The starting design was an 86-residue minibinder that lay against its target, a META domain-containing protein from a Bacteroidota bacterium, with its second helix and third strand. The structures were computed, and the effect of each substitution was inferred from those predictions, never measured.

Target sequence: MKKYLTIIISAFILSSNAQPVLKDVTWVLLKIEDKAAKTCLTISHDHSVLLFEDSTYAGYGCDAFSGRYKINGNKINFIGGMSITNAGCSNPEDYTAEDYIMKNFIQLEYKIVDDNLILNKDDNVIFTFVKRAKKKKGNKHNKHNK

Starting design: SLAEIFKANGFKFKDPKLELDEDGVYELTIIVPADDALKVRRLMAKVLEELNFNQAFLSQPMTDPDTGELVAKLSLFWRKKTEDDN

This is the structural model for those sequences.
Amino acid sequence: MKKYLTIIISAFILSSNAQPVLKDVTWVLLKIEDKAAKTCLTISHDHSVLLFEDSTYAGYGCDAFSGRYKINGNKINFIGGMSITNAGCSNPEDYTAEDYIMKNFIQLEYKIVDDNLILNKDDNVIFTFVKRAKKKKGNKHNKHNK
Amino acid sequence: SLAEIFKANGFKFKDPKLELDEDGVYELTIIVPADDALKVRRLMAKVLEELNFNQAFLSQPMTDPDTGELVAKLSLFWRKKTEDDN
């Protein structure tokens, strides 16, 4: 009897996990894999971001960019073209990331695994973003001092 | 000219249009090969630097009905100067 109650409580905790959907989350670009080129571009900073609102997306990397999107099942369609500012940057990795974004943000498969957003173009170009960390738990369970 | 700049940098384009809207924003629209679009945008950012160039719009790729090539429409925006009344 008590064993089942514990399982139910654990299931409630898991089922009440409000894992963020795509929208209203600041996604920080971590890396871009290109299977055909056998390369992995790892972003060395946390300034390249992507945000989805109800029907629009906006991002920043080398330039700021924005446009419209729609979700169909596990796919994101970036529709109607993209607006791009003239911010510029001097970092070659940011120019390269921008090139990948501009070329591949057409139709991508997406999934969210833990705090990661994975955008996948034909199992070839894979973008990995992480949810921006903003909270401090303040857990002080380290009782043993050295 | 635009044709001379593009030729010097090895870029193709077609159907240039320059418009000025009622809010004082210039829009230059060109059609370029899709693979060149971002490089062309970067070139034009330098060309338009003294004109307060601030944003571009890049269409989704489309097939050029005349050539079968994949092309994109690139629009470049900057503001009309308003300080001439001083």
């Amino acid at each position: 009897m008590k064993k089942y109650l514990t399982i139910i409580i654990s299931a409630f905790i898991l089922s009440s996990n409000a894992q963020p959907v795509l929208k209203d989350v600041t996604w920080v670009l971590l890396k871009i894999e290109d299977k055909a080129a056998k390369t992995c571009l790892t972003i060395s900073h946390d300034h390249s971001v992507l945000l989805f609102e109800d029907s629009t997306y906006a991002g920043y990397g080398c330039d700021a960019f924005s446009g419209r999107y729609k979700i169909n099942g596990n796919k994101i369609n970036f529709i109607g073209g993209m607006s791009i500012t003239n911010a510029g940057c001097s970092n070659p990795e940011d120019y390269t990331a921008e090139d990948y974004i501009m070329k591949n943000f057409i139709q991508l498969e997406y999934k969210i695994v833990d705090d990661n957003l994975i955008l996948n173009k034909d199992d070839n170009v894979i973008f990995t973003f992480v949810k921006r960390a903003k909270k401090k738990k303040g857990n002080k369970h380290n009782k043993h001092n050295k | 000219s635009l044709a001379e700049i593009f030729k010097a940098n090895g870029f193709k384009f077609k159907d240039p249009k320059l418009e000025l809207d009622e809010d004082g924003v210039y829009e230059l629209t060109i059609i370029v090969p899709a693979d060149d679009a971002l490089k062309v945008r970067r070139l034009m950012a330098k060309v338009l630097e003294e004109l307060n160039f601030n944003q571009a719009f890049l269409s989704q790729p489309m097939t050029d009905p005349d050539t079968g090539e994949l092309v994109a429409k690139l629009s470049l925006f900057w503001r009309k100067k308003t300080e001439d009344d001083n």

The binder's strand paired with the target's backbone, Asn54 with Asn86, Ala56 with Ile84 and Leu58 with Met82. From the binder's helix, Leu38, Arg41 and Arg42 faced a patch of the target that included the acidic Asp63, Glu98 and Asp99. This design served as the first running best.

Round 1 tried Ala37→Pro + Arg41→Gln. Ala37 had no steady contact, while Arg41 formed salt bridges with the target's Asp63 and Glu98 and a hydrogen bond to its Thr85 backbone. The pair was predicted to yield a looser binder, and the complex could not be placed reliably. Neutral glutamine cannot form salt bridges, which may have mattered, although the proline's share was unknown.

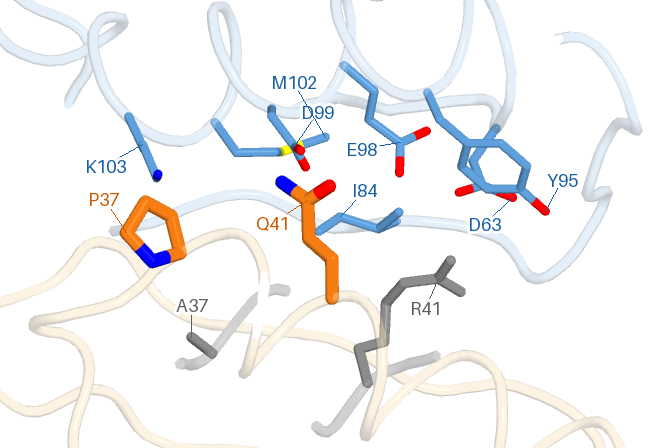
Arg41→Gln + Ala37→Pro, overlaid on the earlier pose near the target's Asp63, Glu98 and Asp99, with old side chains gray, new ones orange and target residues blue. Here and below, any dashes link polar atoms that lie close in one sampled model; the text goes by what most predictions agree on, which may be fewer bonds.

Round 2 combined Arg41→Glu + Arg42→His + Phe57→Ile. Beside Arg41, Arg42 rested on the target's Tyr95 and paired with Glu98 and Asp99, while Phe57 covered the target's Gly80, Gly81 and Met82. The variant's predicted engagement faded, with no dependable arrangement emerging. Removing both arginines and pointing a carboxylate at an acidic patch plausibly turned attraction into repulsion.

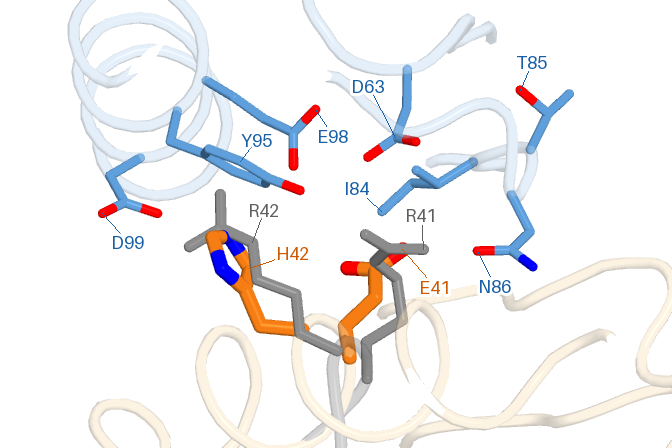
Arg42→His + Arg41→Glu, overlaid on the earlier pose near the target's Asp63, Tyr95, Glu98 and Asp99.

Round 3 made Arg41→Ile + Leu58→Gln, replacing the arginine that bridged to the target's Asp63 and Glu98 and the leucine whose backbone paired with its Met82. Against the running best, the variant roughly tied on predicted affinity and was not kept. The binder shifted: Ile41 grazed the target's Ile84 and Met102, Gln58 lay against Met82 and Ser83, and the strand pairing with Ile84 and Asn86 disappeared. New salt bridges, from the binder's Asp35 to Lys103 and its Arg42 to Asp63, may have compensated.

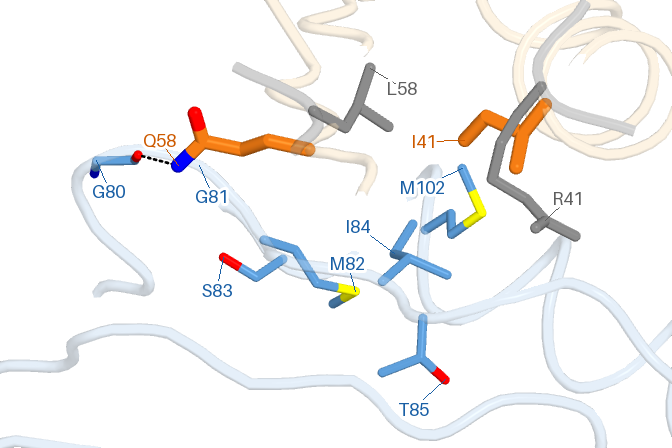
Leu58→Gln + Arg41→Ile, with the target's Met82, Ser83, Ile84 and Met102.

Round 4 introduced Leu38→Asn + Arg42→Trp + Phe53→Thr. Leu38 leaned on the target's Glu98, Asp99 and Met102, Arg42 paired with the same acids, and Phe53, in a loop, touched the target's Asn86. The set was expected to weaken binding and left the binder's position uncertain. Lost charge pairing or lost nonpolar surface could each have contributed.

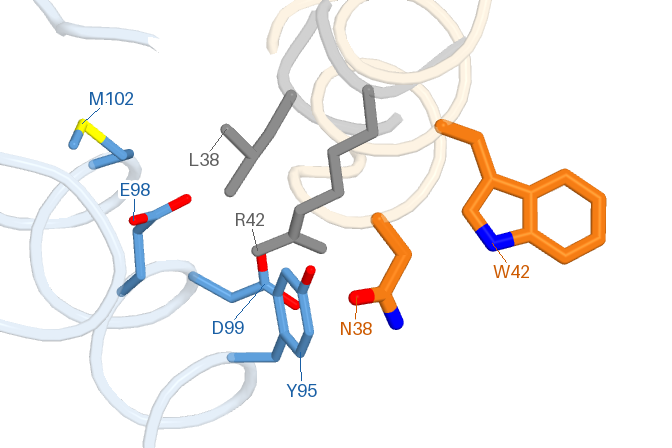
Leu38→Asn + Arg42→Trp, overlaid on the earlier pose near the target's Tyr95, Glu98, Asp99 and Met102.

Round 5 tested Ala45→Ser + Phe57→Tyr + Leu58→Asp. Ala45, on the helix, only brushed the target's Asn86, while the two strand residues lay along its Gly80 to Met82. The predicted result was a looser binder with no well-defined placement. Aspartate is a poor strand former and might have disturbed the backbone pairing, but its effect was not isolated.

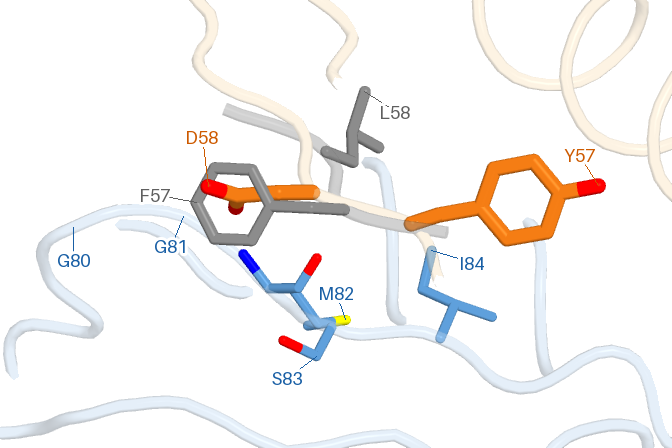
Phe57→Tyr + Leu58→Asp, overlaid on the earlier pose beside the target's Gly80 to Ile84.

Round 6 paired Asn54→Ser + Phe57→Ile. Asn54 made a backbone hydrogen bond with the target's Asn86, and Phe57 spread over its Gly80, Gly81 and Met82. Modelled engagement declined, and no trustworthy complex resulted. Glycines leave the backbone exposed to a flat ring, and branched isoleucine perhaps covered that surface less well.

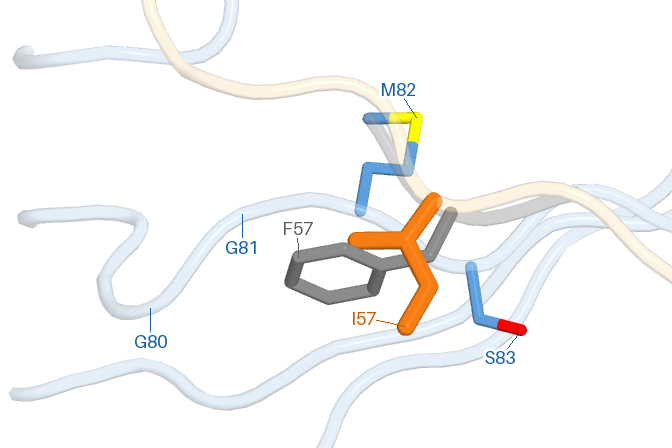
Phe57→Ile, with the target's Gly80, Gly81, Met82 and Ser83.

Round 7 applied Arg42→Ser + Leu58→Pro, at the helix contact with the target's Tyr95, Glu98 and Asp99 and the strand contact with its Met82. The variant lost to the running best on predicted affinity, and its docking was unresolved. Proline lacks the amide hydrogen used in strand pairing and serine is short and uncharged, so both contacts could have suffered.

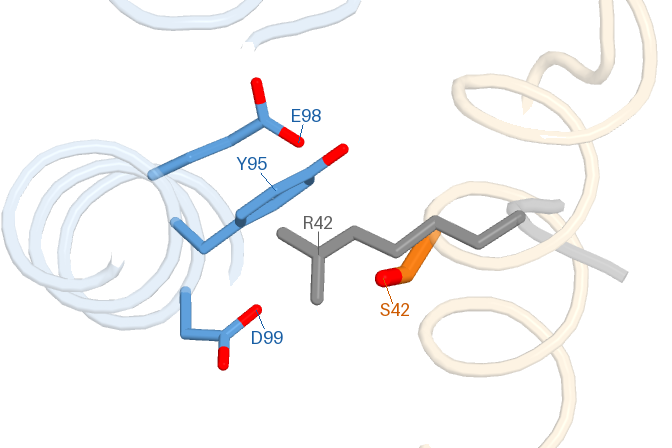
Arg42→Ser, overlaid on the earlier pose near the target's Tyr95, Glu98 and Asp99.

Round 8 brought together Leu38→Val + Ala56→Ser + Pro61→Leu. Leu38 sat against the target's Glu98, Asp99 and Met102, Ala56 paired with its Ile84, and Pro61, in a loop, met its Ile106. These substitutions were expected to weaken binding, and the model offered no firm placement. The known contacts did not single out a cause.

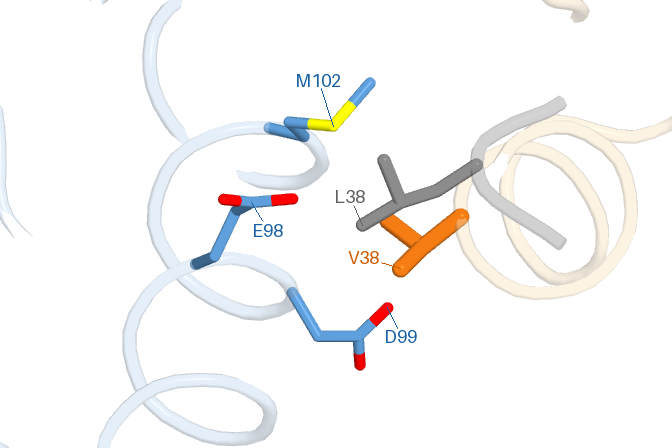
Leu38→Val, with the target's Glu98, Asp99 and Met102.

Round 9 changed consecutive residues, Phe57→Met + Leu58→Gly + Ser59→Thr. The first two followed the target's Gly80 to Met82, and Ser59 just reached its Gly81. The variant was predicted to bind more loosely and had no reliable orientation. Trading a ring for a flexible chain, next to a still more flexible glycine, may have slackened this end of the strand.

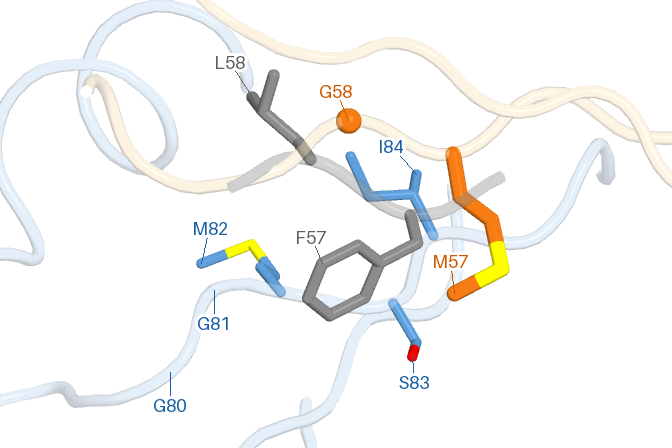
Phe57→Met + Leu58→Gly, overlaid on the earlier pose beside the target's Gly80 to Ile84.

Round 10 tried Arg41→Phe + Ala56→Tyr. Arg41 held the target's Asp63, Glu98 and Thr85, and Ala56 paired with its Ile84. Computed engagement fell, and the complex remained ill defined. The new rings may have crowded the space around the target's Ile84, in addition to costing the arginine's polar contacts.

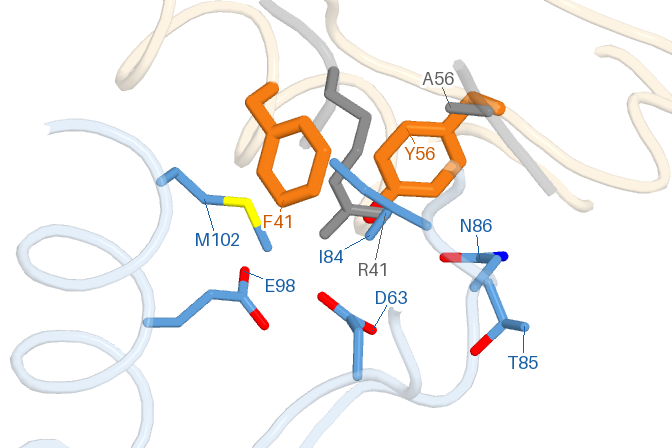
Arg41→Phe + Ala56→Tyr, overlaid on the earlier pose near the target's Asp63, Ile84, Thr85 and Glu98.

Round 11 combined Arg42→Val + Phe57→Met, altering the contact with the target's Tyr95, Glu98 and Asp99 and the cover over its Gly80 to Met82. The variant trailed the running best on predicted affinity and could not be positioned with confidence. Valine suits helices poorly and methionine has no flat face, either of which might have been responsible.

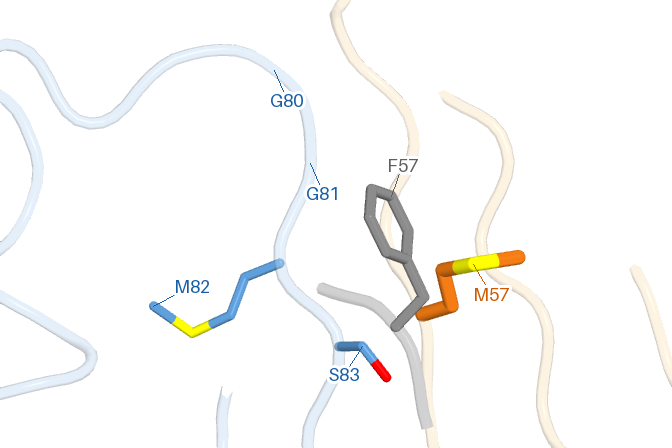
Phe57→Met, with the target's Gly80, Gly81, Met82 and Ser83.

Round 12 made Ala37→Pro + Leu38→Gly + Phe57→Tyr. Ala37 had no lasting contact, Leu38 lay on the target's Glu98, Asp99 and Met102, and Phe57 on its Gly80 to Met82. The set was expected to improve binding greatly, and it became the running best. The binder shifted, with Pro37 meeting the target's Ile106, Gly38 skimming Met102, Lys103 and Ile106, and Tyr57 covering Gly81 to Ser83. Arg41 left the target's Asp63 to lie against Met82 and Met102 and hydrogen-bond to the Phe105 backbone, while Arg42 let go of Tyr95 and Glu98. Removing the leucine side chain may have let the helix settle closer. Both the proline and the tyrosine had appeared in losing variants, however, so the gain could be credited only to the combination.

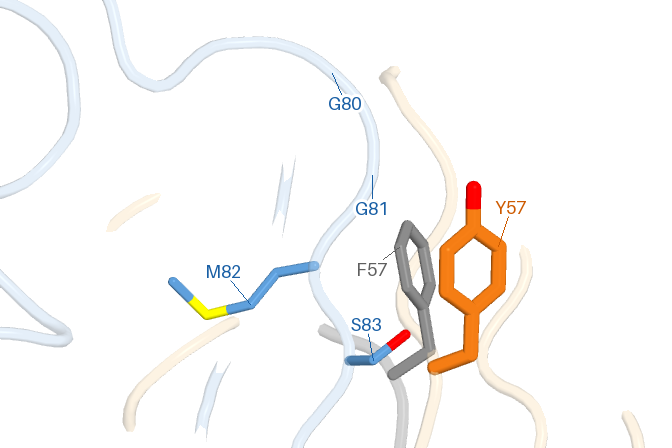
Phe57→Tyr, with the target's Gly80, Gly81, Met82 and Ser83.

Round 13 tested Leu48→Lys + Tyr57→Phe on this new background. Leu48, on the helix, touched the target's Ile84 and Asn86 and hydrogen-bonded to the latter through its backbone; the binder's Tyr57 covered Gly81 to Ser83. The pair yielded a far looser binder in the prediction, without a credible placement. A charge beside nonpolar Ile84 was a plausible cause, though the missing hydroxyl could also have counted.

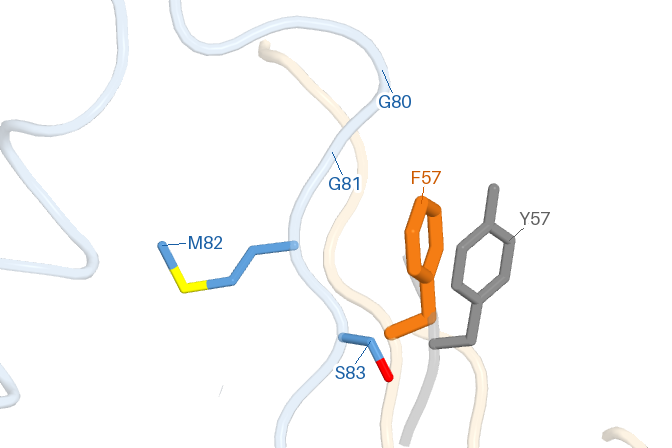
Tyr57→Phe, with the target's Gly80, Gly81, Met82 and Ser83.

Round 14 introduced Arg42→His + Leu48→Gln + Asn52→Val. Arg42 now paired with the target's Asp99 and touched Met102 and the like-charged Lys103. Leu48 met the target's Ile84 and Asn86, and Asn52, in a loop, hydrogen-bonded to Asn86. Predicted engagement dropped sharply, and no convincing complex formed. Making the leucine polar and the asparagine nonpolar probably mismatched both with their partners.

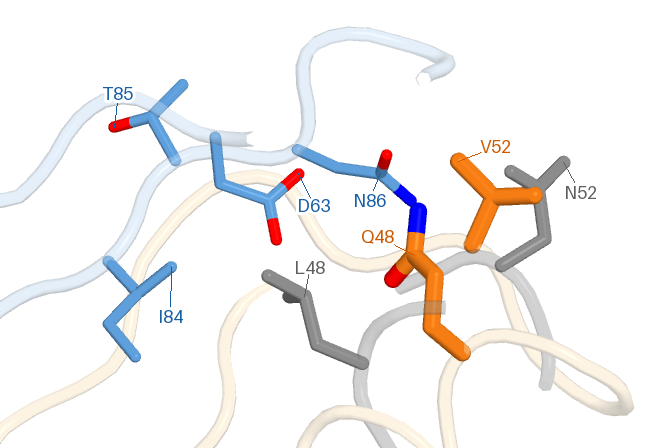
Leu48→Gln + Asn52→Val, overlaid on the earlier pose near the target's Ile84, Thr85 and Asn86.

Round 15 applied Gly38→Arg + Arg41→Lys + Phe53→Tyr. Gly38 skimmed the target's Met102, Lys103 and Ile106; Arg41 lay among its Met82, Met102 and Ile106, bonding to the Phe78 and Phe105 backbone; and Phe53's backbone bonded to its Asn86. The variant lost heavily on predicted affinity, its position left in doubt. Arginine at 38 likely brought unwelcome bulk and charge near the target's Lys103, and lysine cannot reproduce arginine's spread of hydrogen-bond donors.

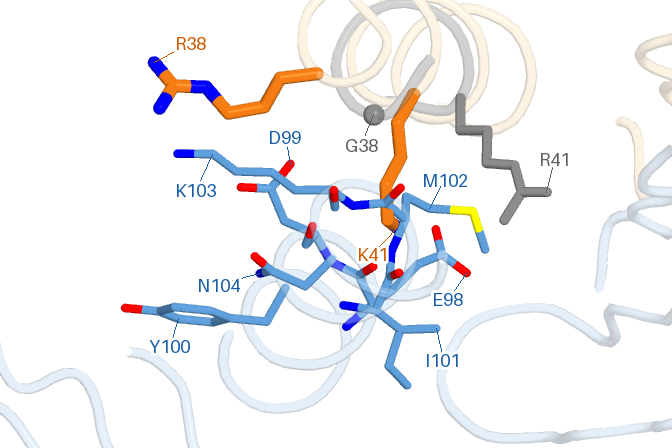
Arg41→Lys + Gly38→Arg, overlaid on the earlier pose beside the target's Glu98 to Asn104.

Round 16 paired Ala56→Thr + Leu58→Tyr, at strand positions bonded to the backbone of the target's Ile84 and Met82. The substitutions were expected to weaken binding severely and gave no secure placement. Both residues ordinarily suit strands, so their added bulk was a likelier problem than backbone preference.

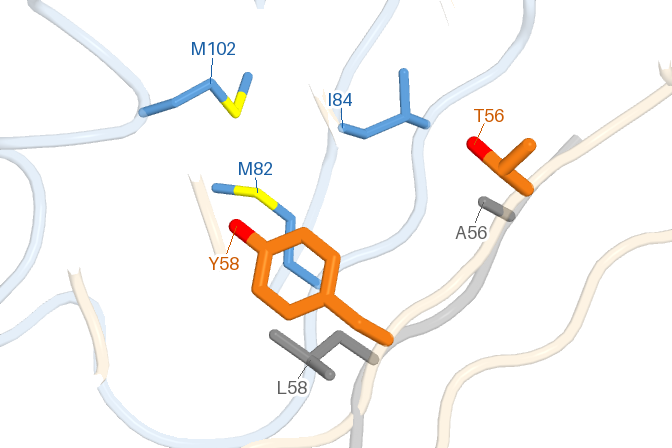
Leu58→Tyr + Ala56→Thr, overlaid on the earlier pose near the target's Met82, Ile84 and Met102.

Round 17 tried Arg42→Phe + Asn54→Asp. Arg42 paired with the target's Asp99 but sat close to its Lys103, and Asn54 made a backbone bond with its Asn86. The pair was predicted to yield a tighter binder and became the running best. Phe42 rested against the target's Asp99 and Lys103, Asp54 kept the backbone bond, and the binder's Lys46 took over the salt bridge to Asp99. The ring plausibly relieved repulsion while keeping surface contact, although the aspartate's contribution was not separated. Earlier replacements of Arg42 had come in the original pose or alongside changes to Leu48 and Asn52, which may explain their different outcomes.

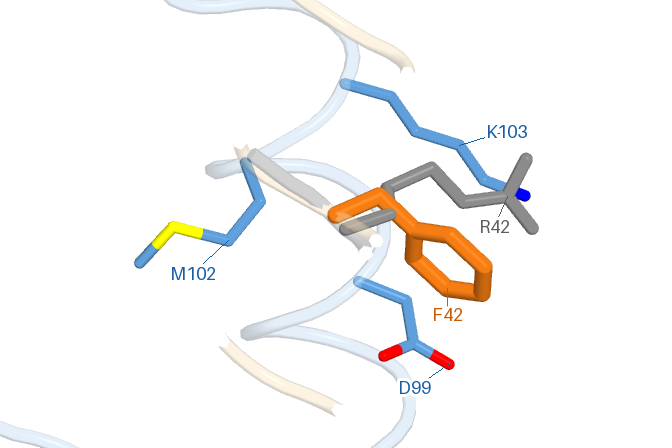
Arg42→Phe, with the target's Asp99, Met102 and Lys103.

Round 18 combined Met44→Phe + Glu49→Arg + Gln60→Glu. Met44 lay against the target's Met82 and Ile84, Glu49 touched its Tyr95 and sat near the like-charged Asp63 and Glu98, and Gln60 touched its Gly80. The variant's predicted engagement faded. Phe44 kept the same partners, Arg49 formed salt bridges with the target's Glu98 and Asp99, and Glu60 formed one with its Arg68, while Lys46 lost its bridge to Asp99. These contacts did not readily explain the decline, though Arg49 may have competed with Lys46, or the rigid ring may have fitted less well than methionine.

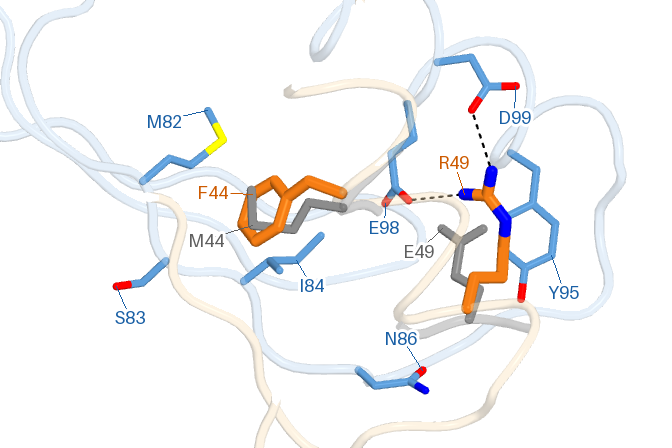
Glu49→Arg + Met44→Phe, with the target's Met82, Ile84, Tyr95, Glu98 and Asp99.

The best design overall came from round 17 and carried Ala37→Pro + Leu38→Gly + Arg42→Phe + Asn54→Asp + Phe57→Tyr. It was predicted to bind far better than the start, with a confidently modelled interface.

Final design: SLAEIFKANGFKFKDPKLELDEDGVYELTIIVPADDPGKVRFLMAKVLEELNFDQAYLSQPMTDPDTGELVAKLSLFWRKKTEDDN

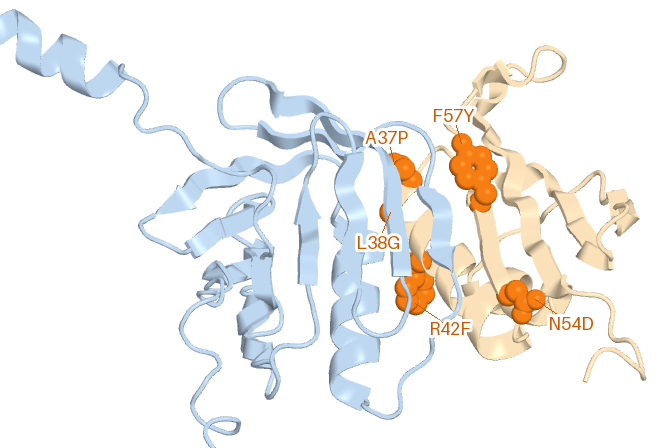
The whole final complex, with the target pale blue, the binder pale orange and the side chains that differ from the start shown as orange spheres.

For this target, the predictions favored a binder strand paired through positions 54, 56 and 58 with the target's Asn86, Ile84 and Met82. Small alanine at 56 and leucine at 58 suited that pairing, and an aromatic ring at 57, tyrosine in the best design, covered the target's Gly81 to Ser83. The binder's Asn52 and the backbones of Leu48 and Phe53 added hydrogen bonds to the target's Asn86.

On the helix, the predictions favored proline and glycine at 37 and 38, near the target's Ile106, and nonpolar Met44 and Leu48 against its Ile84. Arginine at 41 served both to touch the target's Met82, Met102 and Ile106 and to bond to the backbone of its Phe78, Gly80 and Phe105. Phenylalanine at 42 lay beside the target's Lys103, leaving the binder's Lys46 to pair with Asp99.

The predictions argued against bulky rings at 56 or 58, proline, glycine or aspartate at 58, polar side chains at 48, and positive charge near the target's Lys103. Extra salt bridges alone did not ensure a better predicted fit. Because every substitution was tried in company, these preferences were better supported as combinations than as rules for single positions.